# Side-chain substitutions in a nanobody against a bacterial YdhG-like domain-containing protein

Target sequence: MKNAPVSTIDQYIRQAPREVQAKLKEMRAIIKSALPPETTEKISYQMPTFFLRGNLVHFAAFKNHIGFYPTPTGVSAFEKELEKYETSKGAIQFPFGKPLPAALIKRIVKYRASENLNKK

Starting nanobody: EVQLVESGGGVVQPGGSLRLSCAASGSISSFDITAWYRQAPGKQRELVALIYDDGIILSADSVKGRFTISRVNAKDTVYLQMNSLRPEDTALYYCYMARARGSRYYEYWGQGTLVTVSS

Computed backbone of the complex, before any changes:
Amino acid sequence: MKNAPVSTIDQYIRQAPREVQAKLKEMRAIIKSALPPETTEKISYQMPTFFLRGNLVHFAAFKNHIGFYPTPTGVSAFEKELEKYETSKGAIQFPFGKPLPAALIKRIVKYRASENLNKK
Amino acid sequence: EVQLVESGGGVVQPGGSLRLSCAASGSISSFDITAWYRQAPGKQRELVALIYDDGIILSADSVKGRFTISRVNAKDTVYLQMNSLRPEDTALYYCYMARARGSRYYEYWGQGTLVTVSS
């Protein structure tokens, strides 16, 4: 019998190493609190995903950091605030050893929500 | 636990005005989102207006220029000023607030206040 696929953010978090589950829950809560309630959660690309008129943001646990994926526009719009973080192709790394920058994450999420809501 | 109580609904003629209030039982300064939603009979609940803690506002196209959301943290209250009311604005209006605290997400809904616009 195959393992059940991860189909929810809850399942994804439960399967992560126990020492990082609290920070993954924190990341989920920060993102969700900055989005309207009609935003849905799903798994895309095997990552926790928030959906609001399209894929909005993703995040995932890696060995030493959370990867946050707000798309390239979500990264470039905050380039100055992101100077102290490792970034790549539409991705930002938040090390597990440091507090999550909740205010910055909320601003990026709000920016992405505005982009999706303004599209046809 | 925060409770939200809407008030200010009622019956009004087309072109009239109403001000809805949403009083919270605790401090609202920590909420990321405060918003008004509405549900007309036979329709899905829809966003009317949303104000973030940093002052950014999102409004439905159908109410732009007529409805204004405001947030007064000192009074733990969110308002919706509704002007130039139309029959299609008839609905049950709900207050909504949400925040994150550590690893927990919290969201709160009021029970709603009825607005009826009829000639």

The site spans two helical stretches of the target, Lys25 to Ala34 and Lys106 to Asn118, and the loop from Leu35 to Glu38. The binder's CDR1 and CDR3 meet the first stretch, its CDR2 reaches the second, and its Tyr37, Tyr96 and Trp109 gather around the loop's Pro37. Numbering runs sequentially along each chain, without an antibody scheme. All structures and outcomes here are computed, and none has been tested in the laboratory.

## Asp32Asn + Tyr96Gly

The predicted consequence of Asp32Asn + Tyr96Gly for complex formation is a large loss. Binder Asp32 normally hydrogen-bonds to target Ser33 and forms a salt bridge with Lys106, while binder Tyr96 rests against target Pro37. The mutant gives up both charge and ring and has no reliable modelled pose, so either removal could be responsible.

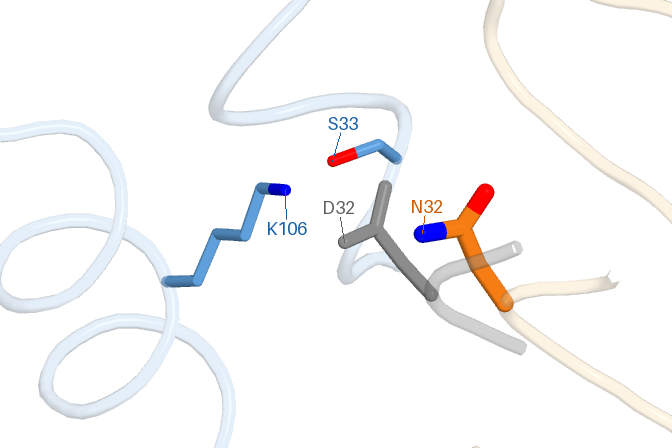
Asp32Asn beside target Ser33 and Lys106, with the old side chain gray, the new one orange and target residues blue. Here and below, any dashes link polar atoms that lie close in one sampled model; the text goes by what most predictions agree on, which may be fewer bonds.

## Ser103Asn + Arg104Glu

The Ser103Asn + Arg104Glu form is predicted to grip the target less tightly than the starting design. Binder Ser103 lies against target Lys25 and Glu26, and binder Arg104 only grazes target Ala29. The mutant cannot be placed with confidence. A new negative charge near target Glu26 may be unwelcome, though that is an inference.

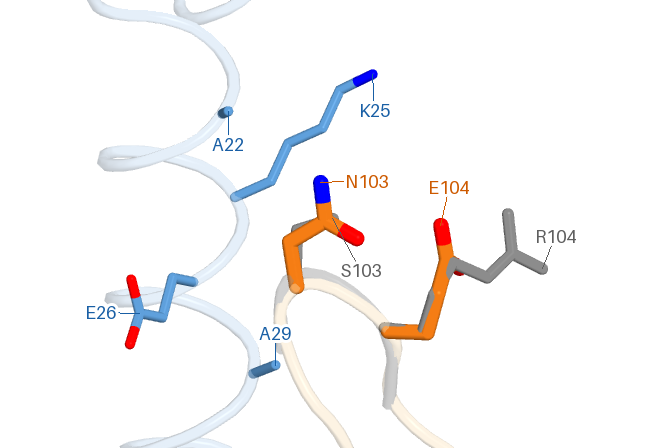
Ser103Asn + Arg104Glu with target Ala22, Lys25, Glu26 and Ala29.

## Gly102Thr + Tyr105Phe

In terms of predicted binding, Gly102Thr + Tyr105Phe is about level with the starting design, which is retained. Binder Phe105 covers target Ala29, Lys32 and Ser33 just as tyrosine does, suggesting that the hydroxyl is dispensable. Binder Thr102 stays at the margin, brushing target Glu26.

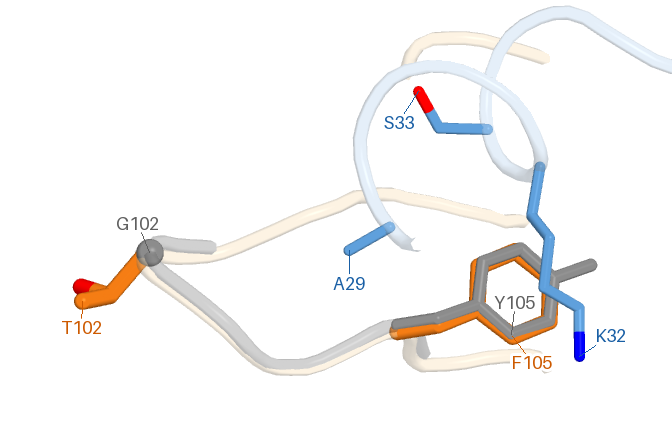
Gly102Thr + Tyr105Phe with target Ala29, Lys32 and Ser33.

## Tyr96Ala + Gly102Ser

Tyr96Ala + Gly102Ser brings a large predicted loss in complex formation, with no dependable pose. Alanine is too short to replace the binder's ring against target Pro37. Since binder position 102 is peripheral and accepts threonine, the missing ring is the likelier cause.

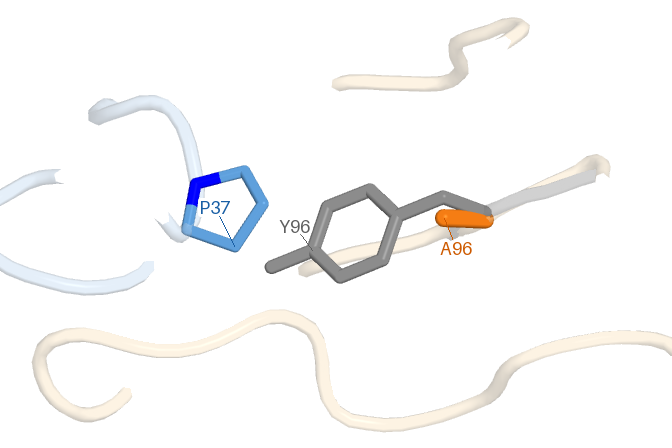
Tyr96Ala near target Pro37, with the mutant laid onto the earlier design's pose.

## Tyr52Leu + Tyr105His

The Tyr52Leu + Tyr105His form is expected to hold the target far less tightly, and its placement is uncertain. Binder Tyr52 packs against target Ala34 and Lys110 and hydrogen-bonds to the Ala34 backbone, a bond leucine's side chain cannot make. Histidine also brings a more polar ring to target Ala29, Lys32 and Ser33. Either change could contribute.

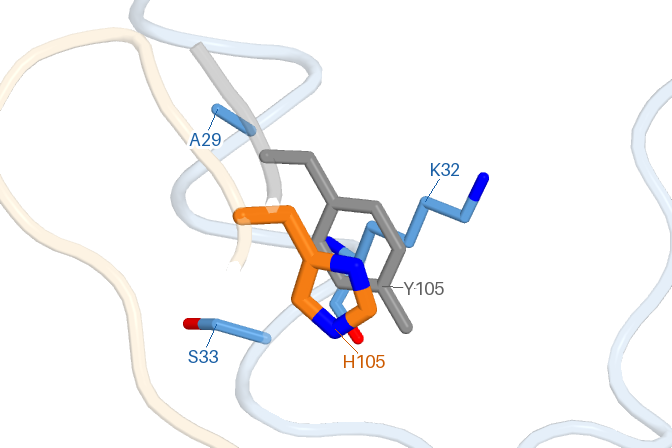
Tyr105His with target Ala29, Lys32 and Ser33.

## Ile56Leu + Leu58Ile

For predicted binding, Ile56Leu + Leu58Ile is an improvement over the starting design. Binder Leu58 only skims target Leu117, whereas Ile58 settles against it, and neither residue at binder position 56 makes a lasting contact. A closer hydrophobic fit at 58 is a plausible explanation, although it is not tested alone. Both substitutions carry forward.

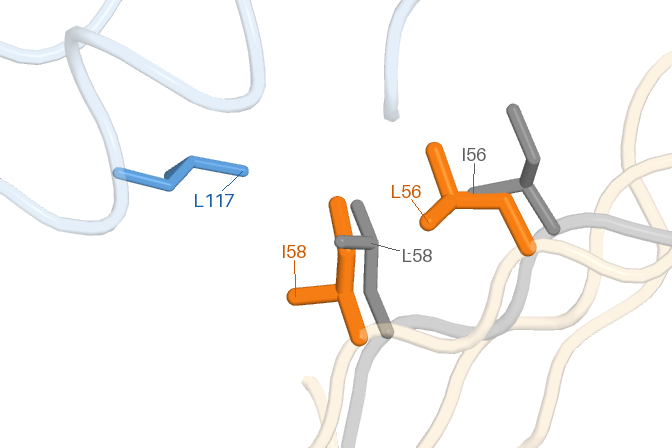
Ile56Leu + Leu58Ile with target Leu117.

## Ser103Leu + Tyr105Ile

The computed effect of Ser103Leu + Tyr105Ile on complex formation is a large gain, and both substitutions are kept. Binder Leu103 lies against target Lys25, where serine also reaches Glu26. Binder Ile105 retains target Lys32 and Ser33 but lets go of Ala29. Aliphatic side chains can suit the hydrocarbon stems of lysines, yet these local contacts alone do not explain the gain.

Elsewhere, binder Asp54 gains a salt bridge to target Lys110, binder Ile58 reaches target Ser114, and binder Lys64 hydrogen-bonds to target Asn118. Binder Asp32 loses its hold on target Ser33 and its packing against Lys106, though the salt bridge survives. The nanobody may be settling more closely onto the second helical stretch.

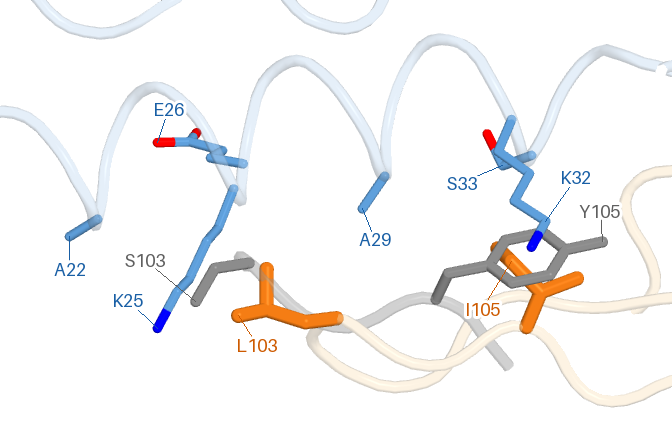
Ser103Leu + Tyr105Ile with target Ala22, Lys25, Glu26, Ala29, Lys32 and Ser33.

## Asp54Glu + Leu56Asp

The Asp54Glu + Leu56Asp form has a weaker predicted grip than the best design so far. Binder Glu54 preserves the salt bridge to target Lys110 and adds packing. Binder Leu56, however, now rests on that same lysine, and Asp56 loses the contact. Nonpolar cover at 56 may be worth more than another acid.

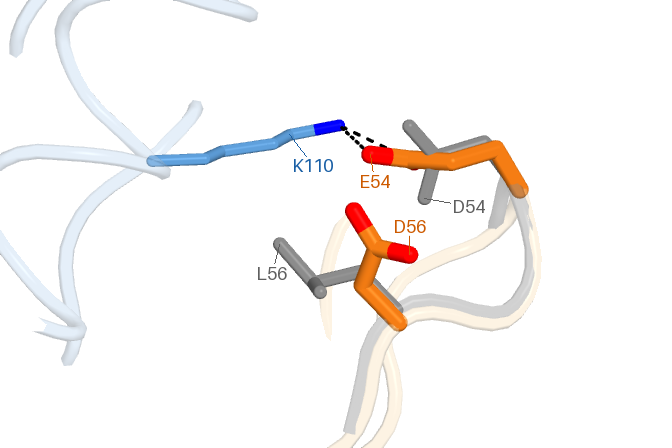
Asp54Glu + Leu56Asp with target Lys110.

## Tyr96Phe + Leu103Val

In modelled binding, Tyr96Phe + Leu103Val is a step backward from the best design so far. Binder Phe96 still sits against target Pro37. The shorter Val103 trades leucine's packing on target Lys25 for glancing contact with Lys25, Glu26 and Ala29. Lost reach is a reasonable suspect, but the missing hydroxyl at 96 could also matter.

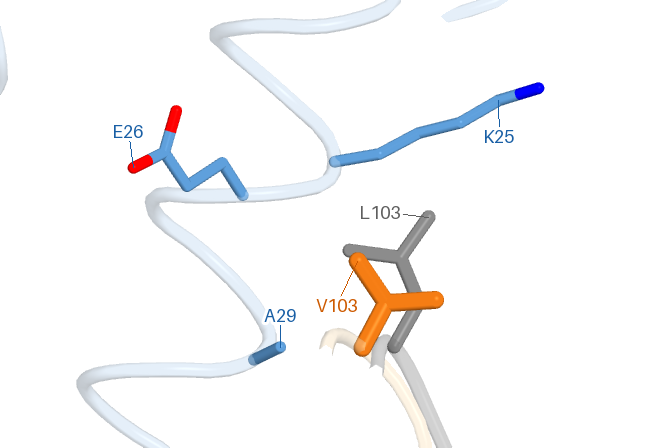
Leu103Val with target Lys25, Glu26 and Ala29.

## Leu56Arg + Tyr96Lys

For complex formation, Leu56Arg + Tyr96Lys means a large predicted loss, and no convincing pose emerges. Arginine puts a positive charge where binder Leu56 meets target Lys110, inviting repulsion. Lysine replaces the binder's flat ring at target Pro37 with a flexible, charged chain. Their effects cannot be separated.

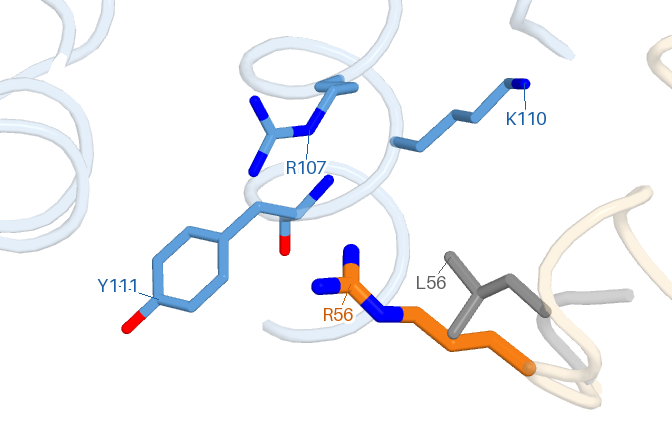
Leu56Arg with target Arg107, Lys110 and Tyr111.

## Asp54Tyr + Tyr96Ile

The Asp54Tyr + Tyr96Ile form is predicted to grip far less tightly than the best design so far, and its pose is unresolved. Tyrosine cannot reproduce the salt bridge from binder Asp54 to target Lys110. Isoleucine keeps binder position 96 hydrophobic but lacks an aromatic face for target Pro37.

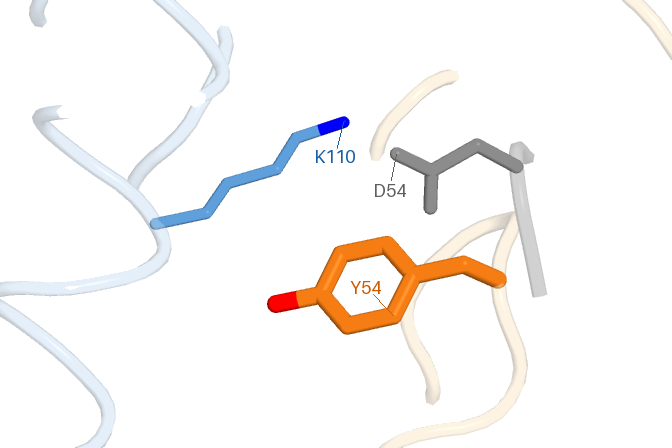
Asp54Tyr with target Lys110.

## Asp32Leu + Tyr96Ile

In terms of predicted binding, Asp32Leu + Tyr96Ile falls far behind the best design so far. Binder Leu32 packs against target Ser33, Ala34 and Lys110 but forfeits the salt bridge to Lys106. Binder Ile96 hardly reaches target Pro37, and binder Glu107 now leans on that proline. The new packing apparently cannot make up for the lost charge pair and ring together.

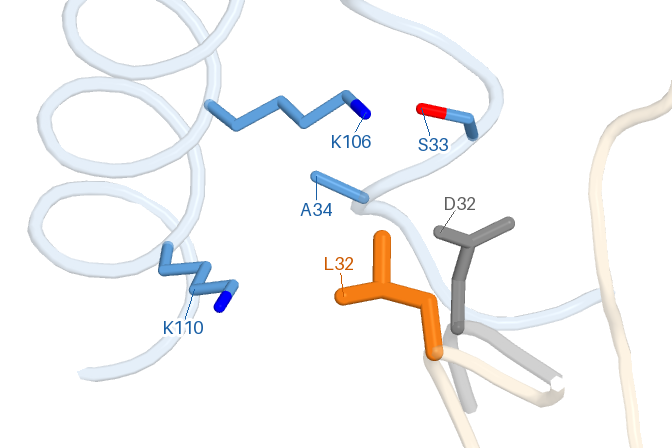
Asp32Leu with target Ser33, Ala34, Lys106 and Lys110.

## Tyr52Lys + Leu56Phe

The modelled result of Tyr52Lys + Leu56Phe is a large loss in complex formation, without a trustworthy pose. The binder gives up the tyrosine that bonds to the backbone of target Ala34 and gains a positive charge near target Lys110. Phenylalanine at binder position 56 may also fit that lysine less well than leucine does.

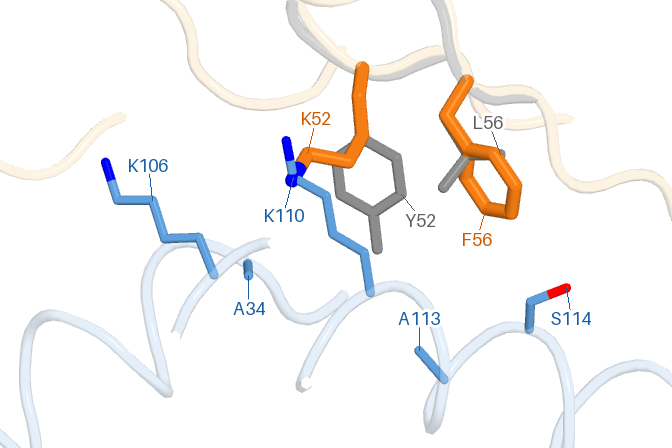
Tyr52Lys + Leu56Phe, laid onto the earlier design's pose, with target Ala34, Lys106, Lys110, Ala113 and Ser114.

## Asp53Gly + Tyr96Asn

The Asp53Gly + Tyr96Asn form is expected to hold the target much more loosely than the best design so far. Glycine removes the salt bridge from binder Asp53 to target Lys110, and binder Asn96 makes only faint contact with target Pro37. The bridge from binder Asp32 to target Lys106 also disappears, so the disturbance extends beyond the substituted positions.

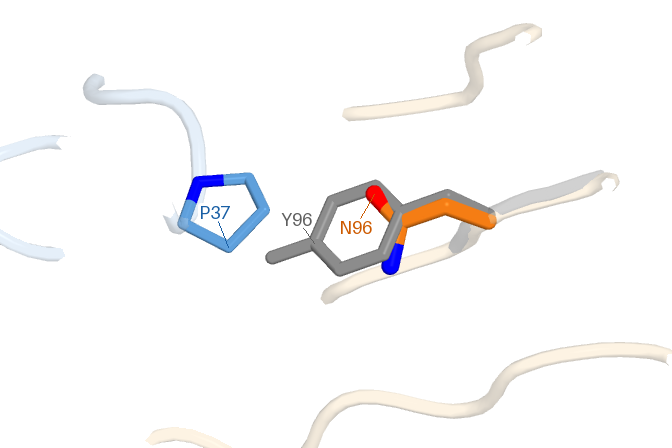
Tyr96Asn with target Pro37.

## Ala98Ser + Glu107Ala

For computed binding, Ala98Ser + Glu107Ala improves on the best design so far, and both substitutions are adopted. Binder position 98 has no persistent target contact before or after, and Ala107 gives up the light touch of binder Glu107 on target Pro37. The contacts do not explain the gain. Removing an acid near the loop bearing target Glu38 might help, as might a change in CDR3 shape.

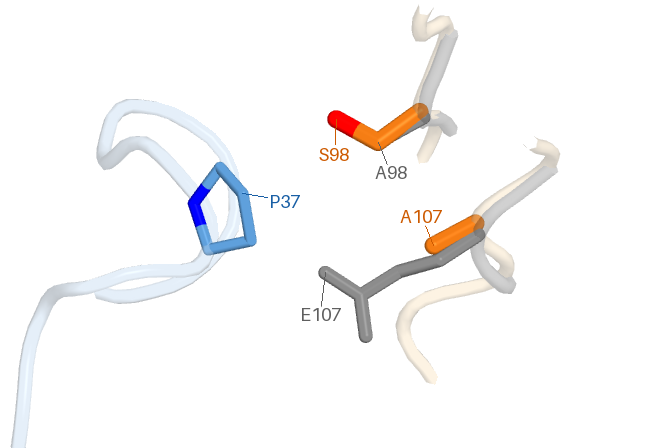
Ala98Ser + Glu107Ala with target Pro37.

## Ser59Asn + Leu103Lys

The predicted consequence of Ser59Asn + Leu103Lys is a loss in complex formation against the best design so far. Binder position 59 brushes target Asn118 either way. Binder Leu103, which by now covers target Lys25 and Glu26, gives way to a lysine lying against Lys25 and Ala29. It forms no salt bridge with Glu26, and like charges at Lys25 may count against it.

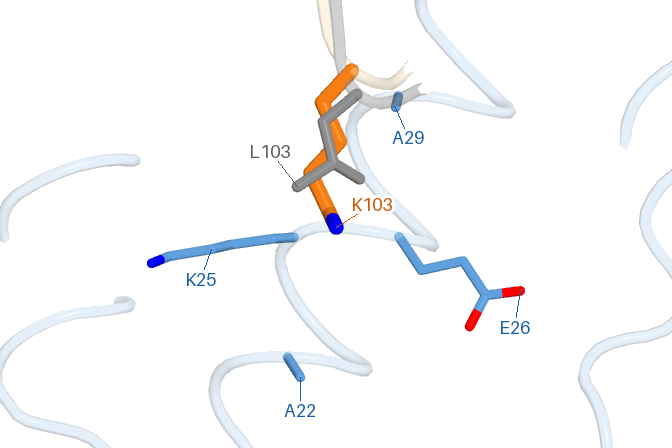
Leu103Lys with target Ala22, Lys25, Glu26 and Ala29.

## The resulting design and what the target favors

The best design overall carries Ile56Leu + Leu58Ile + Ala98Ser + Ser103Leu + Tyr105Ile + Glu107Ala. It is predicted to bind far better than the starting nanobody, with a confidently modelled interface.

Final nanobody: EVQLVESGGGVVQPGGSLRLSCAASGSISSFDITAWYRQAPGKQRELVALIYDDGLIISADSVKGRFTISRVNAKDTVYLQMNSLRPEDTALYYCYMSRARGLRIYAYWGQGTLVTVSS

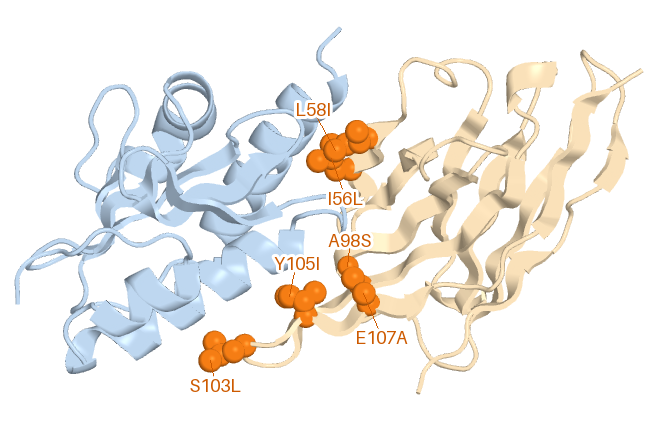
The whole final complex, with the target pale blue, the binder pale orange and side chains that differ from the start as orange spheres.

The predictions favor aromatic cover for target Pro37, supplied by binder Tyr37, Tyr96 and Trp109, with Tyr37 also hydrogen-bonding to target Glu38. Every mutant at binder position 96 fares worse, the one with phenylalanine least so. Binder Tyr52, bonded to the backbone of target Ala34, also looks worth keeping, as does the untested Ile33 against target Ala34 and Leu35.

The target's Lys106 and Lys110 appear to want acidic partners: binder Asp32 for the first, Asp53 and Asp54 for the second. Around these charge pairs, the predictions favor aliphatic side chains, with binder Leu56 on target Lys110, Ile58 on Ala113, Ser114 and Leu117, Leu103 on Lys25 and Glu26, and Ile105 on Lys32 and Ser33. Binder Lys64 adds a hydrogen bond to target Asn118, and Ser98 with Ala107 is favored for reasons that remain unclear.

The predictions argue against losing the tyrosine at binder position 52 or 96, removing the acids that pair with the target's lysines, or putting a charge at binder position 56 or 103. Because every mutant changes two residues, these preferences for single positions remain inferences.